# Mutations in a nanobody directed at PurS

The target is the bacterial phosphoribosylformylglycinamidine synthase subunit PurS.

Target sequence: MMVTVTFCSFALSLFCFSPMKYIAEIDIMPQKEILDPQGKAVKLGLHNLHMDTIDNVRIGKHIRLEVEADSEVQARETVDSACRQLLANLIMEEYSFSLHTA

Starting nanobody, numbered sequentially along the chain: EVQLQASGGGLVQAGGSLRLSCAASRSLYDFRSMGWYRQAPGKQRELVASIRLSGRTNYPDSVKGRFAISRDNAENTVYLQMNSLKPEDTAVYYCNTRNSYGEDFWGQGTQVTVSS

This is the structural model for those sequences.
């Protein structure tokens, strides 16, 4: 494991530790019971291309983002908060994510 | 690899309570949903409770109001609080997680026996 430590030092400071950078891979999908207009439009388009055996198309988002945090626990909480407050519409969608170091 | 360890089962008298725990070997944030299922002898496995990462829960009518699912993301653990237990609740209880690709992971199960 490689640990990157950045020292931000001037004469009066001990050091500052560069926070770890994490990459979040976030999946956001319409809830199972919710109408998905994008999925319906894509299904229609595929049927217009004569791919009539394709059905039940569901369209979501994959969001990749970076977060700086002092710990993996902090990073997960930050990403979860971002999902709950902005990235996902929790009335219509559901989410999950994984996290790894950059 | 996902490993789920269910515990907390046992023998209890009708009207009693039990709390089941399911510890996951990885972050609960990796899963769209987590849940509890049960299987009585000679019956098919049935959903008892589910909880999504958002906090949304779902219960069948047979347990609604008596059972409560919850999660502790810091401990990677899902709980099932079972109150007002009835003999009909006797079964092996299994915890389950489902990832974003629809793949299910199952624990070994814990026996709950409710005596009349």
């Amino acid at each position: 494991m490689m640990v990157t430590v950045t020292f931000c030092s001037f004469a009066l400071s001990l050091f500052c530790f560069s926070p770890m950078k994490y990459i979040a891979e976030i999946d956001i999908m319409p809830q199972k019971e919710i109408l998905d207009p994008q999925g319906k439009a894509v299904k229609l388009g595929l049927h217009n291309l004569h791919m009539d055996t394709i059905d039940n198309v569901r369209i979501g988002k994959h969001i990749r983002l970076e977060v700086e945090a002092d710990s993996e626990v902090q990073a997960r909480e930050t990403v979860d908060s971002a999902c709950r407050q902005l990235l996902a519409n929790l009335i219509m969608e559901e989410y999950s994510f994984s996290l790894h170091t950059a | 690899e996902v490993q789920l360890q269910a515990s907390g089962g046992g023998l209890v008298q009708a009207g009693g309570s039990l709390r089941l725990s399911c510890a996951a070997s990885r972050s609960l944030y990796d899963f769209r949903s987590m849940g509890w299922y049960r299987q009585a002898p000679g019956k098919q496995r049935e959903l008892v409770a589910s909880i999504r990462l958002s906090g949304r829960t779902n219960y069948p009518d047979s347990v609604k109001g008596r059972f409560a699912i919850s999660r502790d993301n810091a401990e990677n653990t899902v709980y099932l609080q079972m109150n007002s237990l009835k003999p009909e609740d006797t079964a092996v209880y299994y915890c389950n997680t489902r990832n974003s690709y629809g793949e299910d992971f199952w624990g070994q199960g814990t026996q709950v026996t409710v005596s009349s």

All structures and binding outcomes described here come from computation, not from experiment.

## F31M and L53I

This variant combines F31M in the binder's CDR1 with L53I in CDR2, and predicted affinity falls. Both positions stay hydrophobic while changing shape. Neither the variant nor the starting design has a reliable modelled pose, so contacts offer no explanation. The starting design remains the reference, the best design so far.

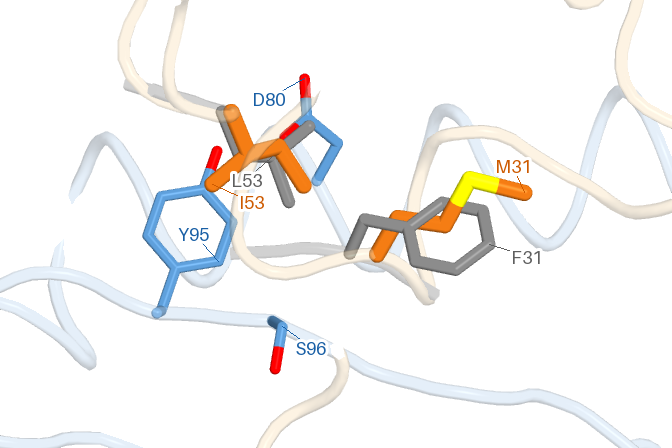
Binder mutations F31M and L53I with target D80, Y95 and S96, showing old side chains in gray, new ones in orange and target residues in blue. Dashes in these pictures mark polar contacts in a single prediction; a bond that most other predictions lack is treated as absent in the text.

## Y29H and L53F

Pairing Y29H in CDR1 with L53F in CDR2 gives a variant that is inferior by the score. One site receives a smaller, more polar ring and the other a bulkier side chain. The pose is again uncertain, and the two effects cannot be separated.

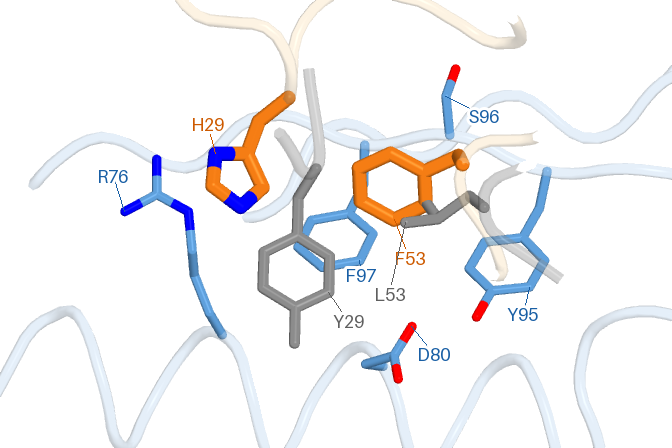
Y29H and L53F with target R76, D80, Y95, S96 and F97.

## S27W and S100Y

With S27W in CDR1 and S100Y in CDR3, predicted affinity decreases. Large aromatic groups replace both serines, but no dependable binding arrangement emerges, and the reference stands.

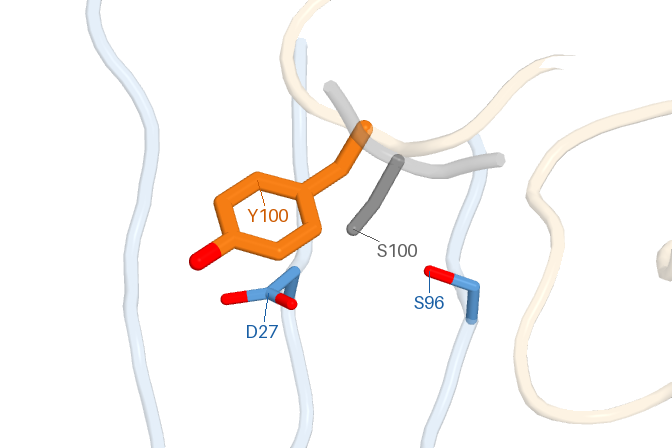
S100Y with target D27 and S96.

## S27R and S100G

The combination of S27R and S100G is disfavored by the calculation. It adds positive charge to CDR1 and removes a side chain from CDR3. Without a trustworthy pose, the loss cannot be traced to either mutation.

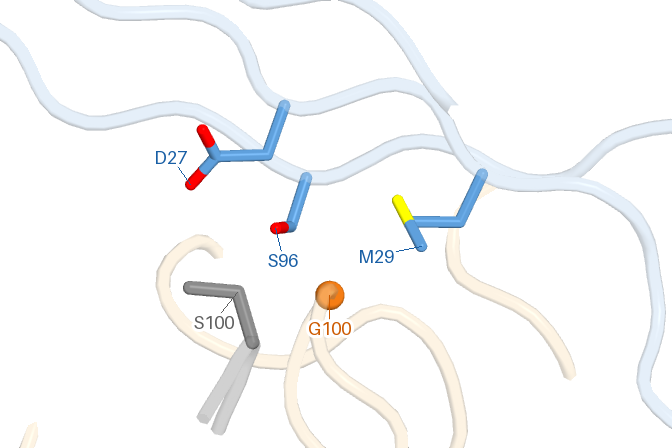
S100G with target D27, M29 and S96.

## S54V

When CDR2 carries S54V, predicted affinity falls. Valine exchanges a hydroxyl for branched nonpolar bulk, but the binder's placement is still too uncertain to show why this matters.

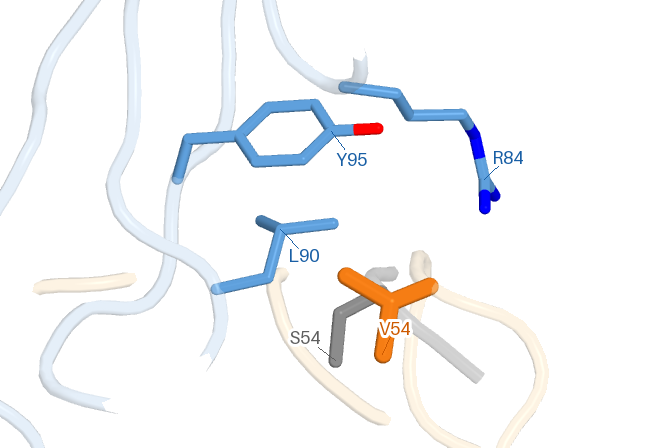
S54V with target R84, L90 and Y95.

## R52Y

R52Y, also in CDR2, is favored by the calculation and becomes the reference. A confident pose now appears, with binder Y52 resting against target E94 on a strand. A flat, neutral ring may settle there more readily than a flexible arginine, although the earlier pose is too uncertain for a direct comparison.

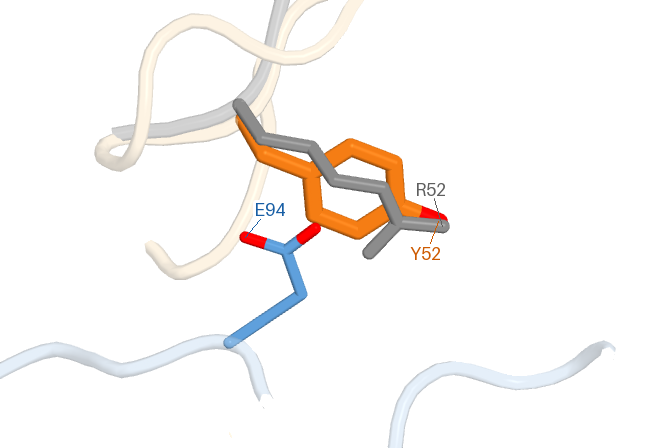
R52Y with target E94.

## R32N

Predicted affinity increases with R32N in CDR1, and the mutation is carried forward. Binder N32 lies against target E94, as the arginine did. Elsewhere, binder Y101 gains a hydrogen bond to target D27, while binder R71 and R98 approach the like charges of target R84 and K32, respectively. These mixed changes only partly explain the gain, but they suggest that position 32 has no need for a positive charge.

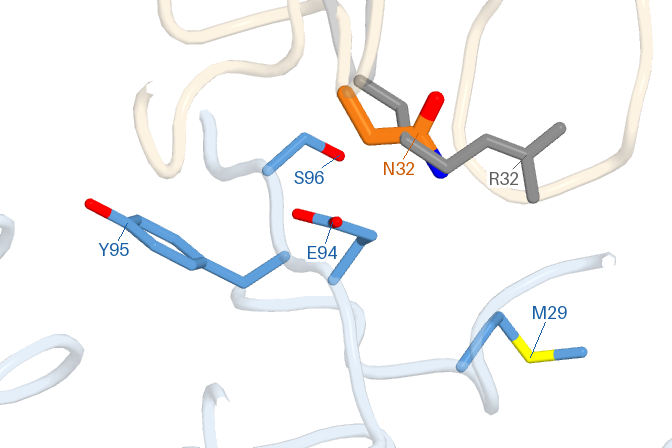
R32N with target M29, E94, Y95 and S96.

## N32M

Changing the same position again, N32M is superior by the score and becomes the reference. Where asparagine touched only target E94, methionine spreads across D27, I28 and M29 on one strand and E94 and Y95 on another. Its flexible, nonpolar chain probably fits this surface better than either polar predecessor. In CDR3, binder S100 switches its hydrogen bond from target S96 to D27, and binder Y101 loses its bond to D27.

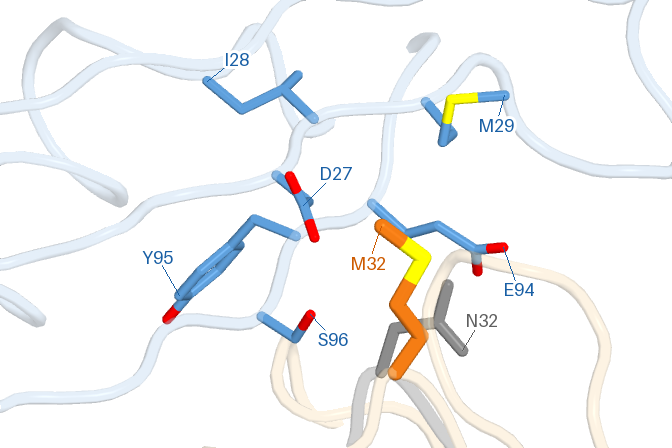
N32M with target D27, I28, M29, E94, Y95 and S96.

## S27P

S27P in CDR1 leaves predicted affinity about the same, and the reference is kept. The serine's hydrogen bond to R76, on the target's helix, gives way to packing by proline, while binder M32 loses touch with target I28. That hydrogen bond appears dispensable.

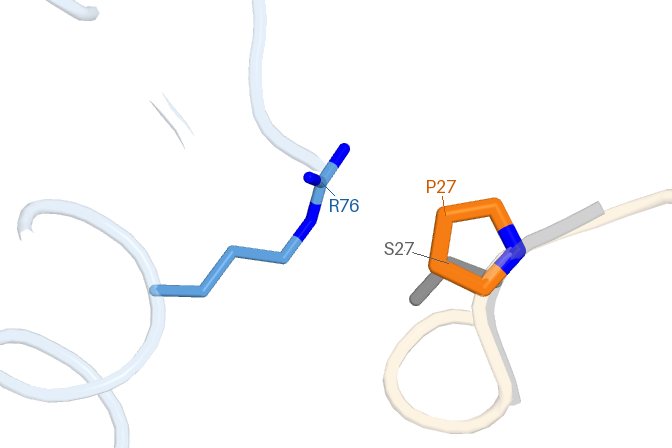
S27P with target R76.

## R56S

With R56S in CDR2, predicted affinity falls sharply. Binder R56 lies along target Q31 and forms salt bridges with target E33, in a loop, and E94, on a strand. Serine is short and uncharged, and holds no lasting contact with the target. New packing between binder R98 and target K32 does not compensate. The arginine is retained, and its link between the acidic residues is probably a main anchor.

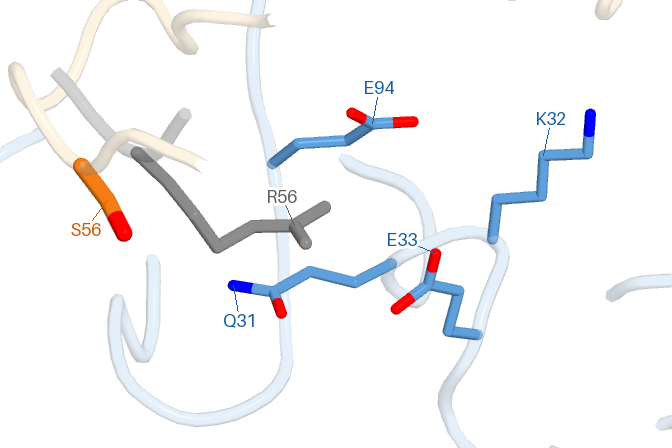
R56S with target Q31, K32, E33 and E94.

## S100N

In CDR3, S100N is inferior by the score. Asparagine preserves both the hydrogen bond and the packing that serine makes with target D27. Binder M32 loses contact with target I28, but this also happens with S27P at no evident cost, so the contacts leave the decline unexplained.

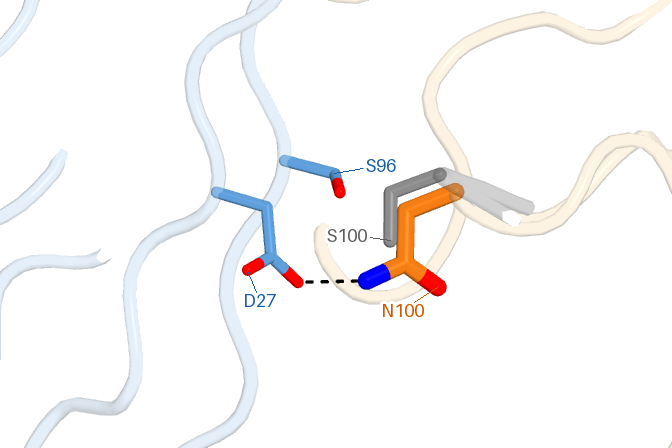
S100N with target D27 and S96.

## S100M

The calculation finds little to choose between S100M and the reference. Methionine gives up the hydrogen bond to target D27 and instead covers D27, I28, M29, Y95 and S96. Binder Y101 regains its bond to D27, and binder S27 packs against target R76. However, binder M32 withdraws from target D27, I28 and M29. The two methionines seem to compete for the same surface, and the mutation is not adopted.

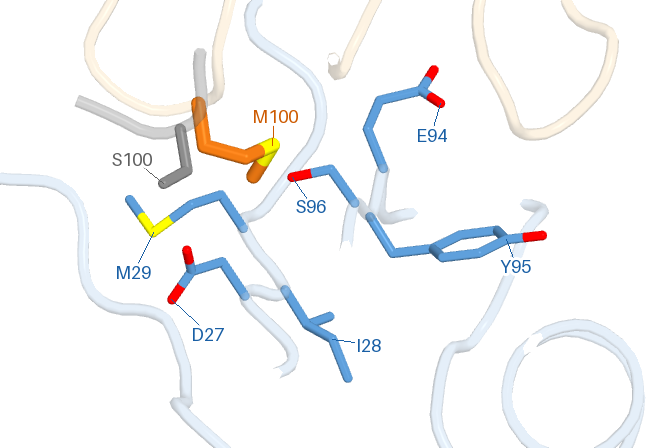
S100M with target D27, I28, M29, E94, Y95 and S96.

## S100I

Predicted affinity is essentially unchanged by S100I. Isoleucine loses the serine's hydrogen bond and sits against target D27, M29, E94 and Y95, while binder M32 again leaves D27, I28 and M29. Added hydrophobic bulk here appears to redistribute packing without improving it, and serine stays.

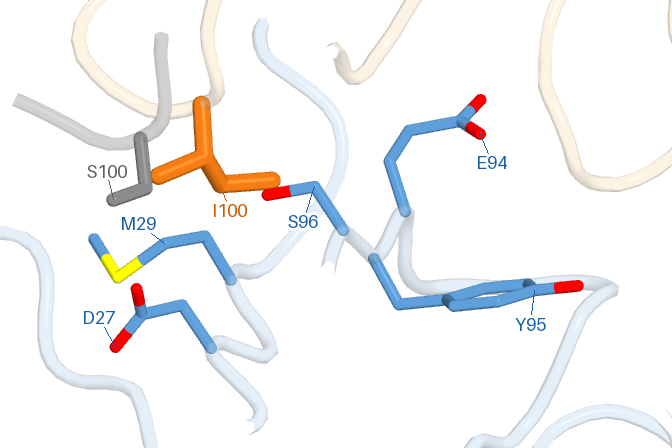
S100I with target D27, M29, E94, Y95 and S96.

## L53Y

L53Y in CDR2 is disfavored by the calculation. The leucine contacts target Y95 and S96, and its backbone hydrogen-bonds to target R84. Tyrosine extends the packing to target F97 and hydrogen-bonds to R76, but the R84 bond is gone. CDR1 loses contacts too: binder S27 no longer bonds to target R76, and binder Y29 gives up both its packing on D80 and its backbone pairing with F97. The larger ring probably intrudes on space that CDR1 needs, and leucine is retained.

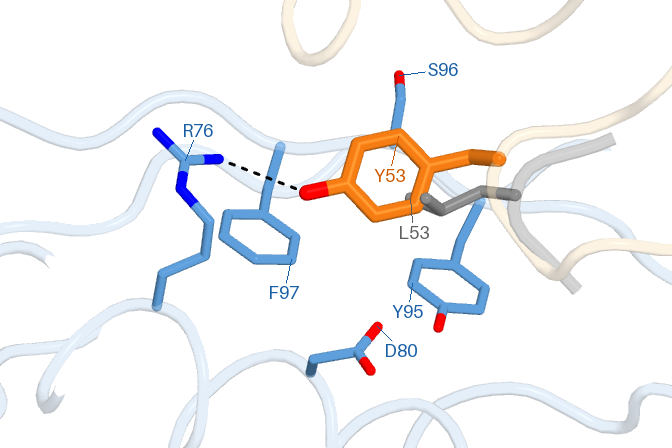
L53Y with target R76, D80, Y95, S96 and F97.

## S54F

The S54F variant is roughly level with the reference by the score and is not carried forward. Phenylalanine keeps the serine's contact with target L90, reaches E94 and Y95, and bonds through its backbone to R84, while binder L53 loses its own bond to R84. Binder R56 gives up its salt bridge to target E33 and trades packing on Q31 for a hydrogen bond. Binder Y52 now touches target Q31 and hydrogen-bonds to target E33. Gains and losses across CDR2 appear to cancel.

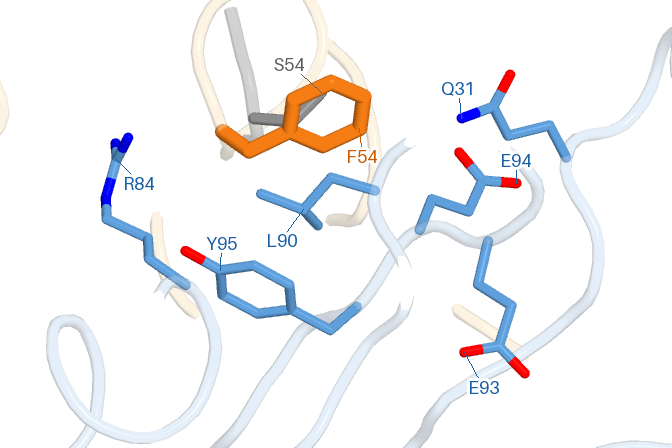
S54F with target Q31, R84, L90, E93, E94 and Y95.

## D30E and S33E

When D30E and S33E enter CDR1 together, predicted affinity rises, and both are kept. Binder D30 only grazed target S96, F97 and S98, whereas E30 makes a backbone-to-backbone hydrogen bond with F97 and rests against S98. Binder S33 had no persistent partner, but the glutamate replacing it forms a salt bridge with target K32. The hydrogen bond from binder S27 to target R76 is lost. Better strand pairing and charge matching are both plausible causes, and neither mutation is tested alone.

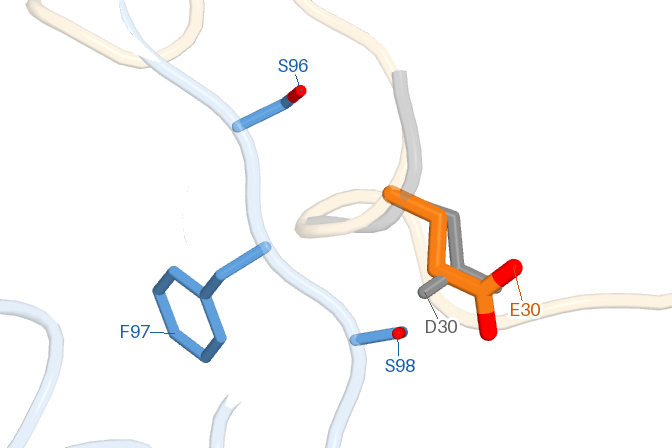
D30E with target S96, F97 and S98.

## The resulting design

The best design overall carries D30E, R32M, S33E and R52Y. Its predicted affinity is far above that of the starting nanobody, and its interface is modelled with confidence.

Final sequence: EVQLQASGGGLVQAGGSLRLSCAASRSLYEFMEMGWYRQAPGKQRELVASIYLSGRTNYPDSVKGRFAISRDNAENTVYLQMNSLKPEDTAVYYCNTRNSYGEDFWGQGTQVTVSS

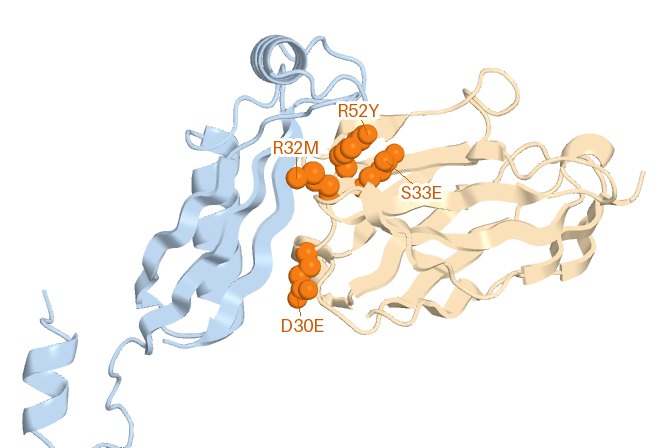
The whole final complex, with the target in pale blue, the binder in pale orange and side chains that differ from the start as orange spheres.

## What PurS wants from a binder

The predictions favor a binder that pairs with a target strand and covers the surface beside it. Binder Y29 and E30 form backbone hydrogen bonds with target F97, and the Y29 ring also lies against R76 and D80 on the helix. At binder position 32, flexible, nonpolar methionine is preferred to arginine or asparagine, spanning target D27 to M29 and E94 to S96.

In CDR2, the calculations favor tyrosine at 52 against target E94 and, most clearly, the long, positive R56 between target E33 and E94. Binder L53 and S54 bond to target R84 through their backbones, with the leucine against Y95 and the serine contacting L90 and E94. Near target K32, acidic binder E33 provides a matching charge, although its support comes only from a double mutation and binder R98 remains close to the same lysine. In CDR3, a small serine at 100 suffices to hydrogen-bond to target D27.

The predictions argue against replacing binder R56 with a short, neutral residue, and against tyrosine at 53 or asparagine at 100. Extra bulk at 54 or 100 brings no computed gain in the variants tried. A new contact appears worthwhile mainly when the neighboring binder residues can keep their own.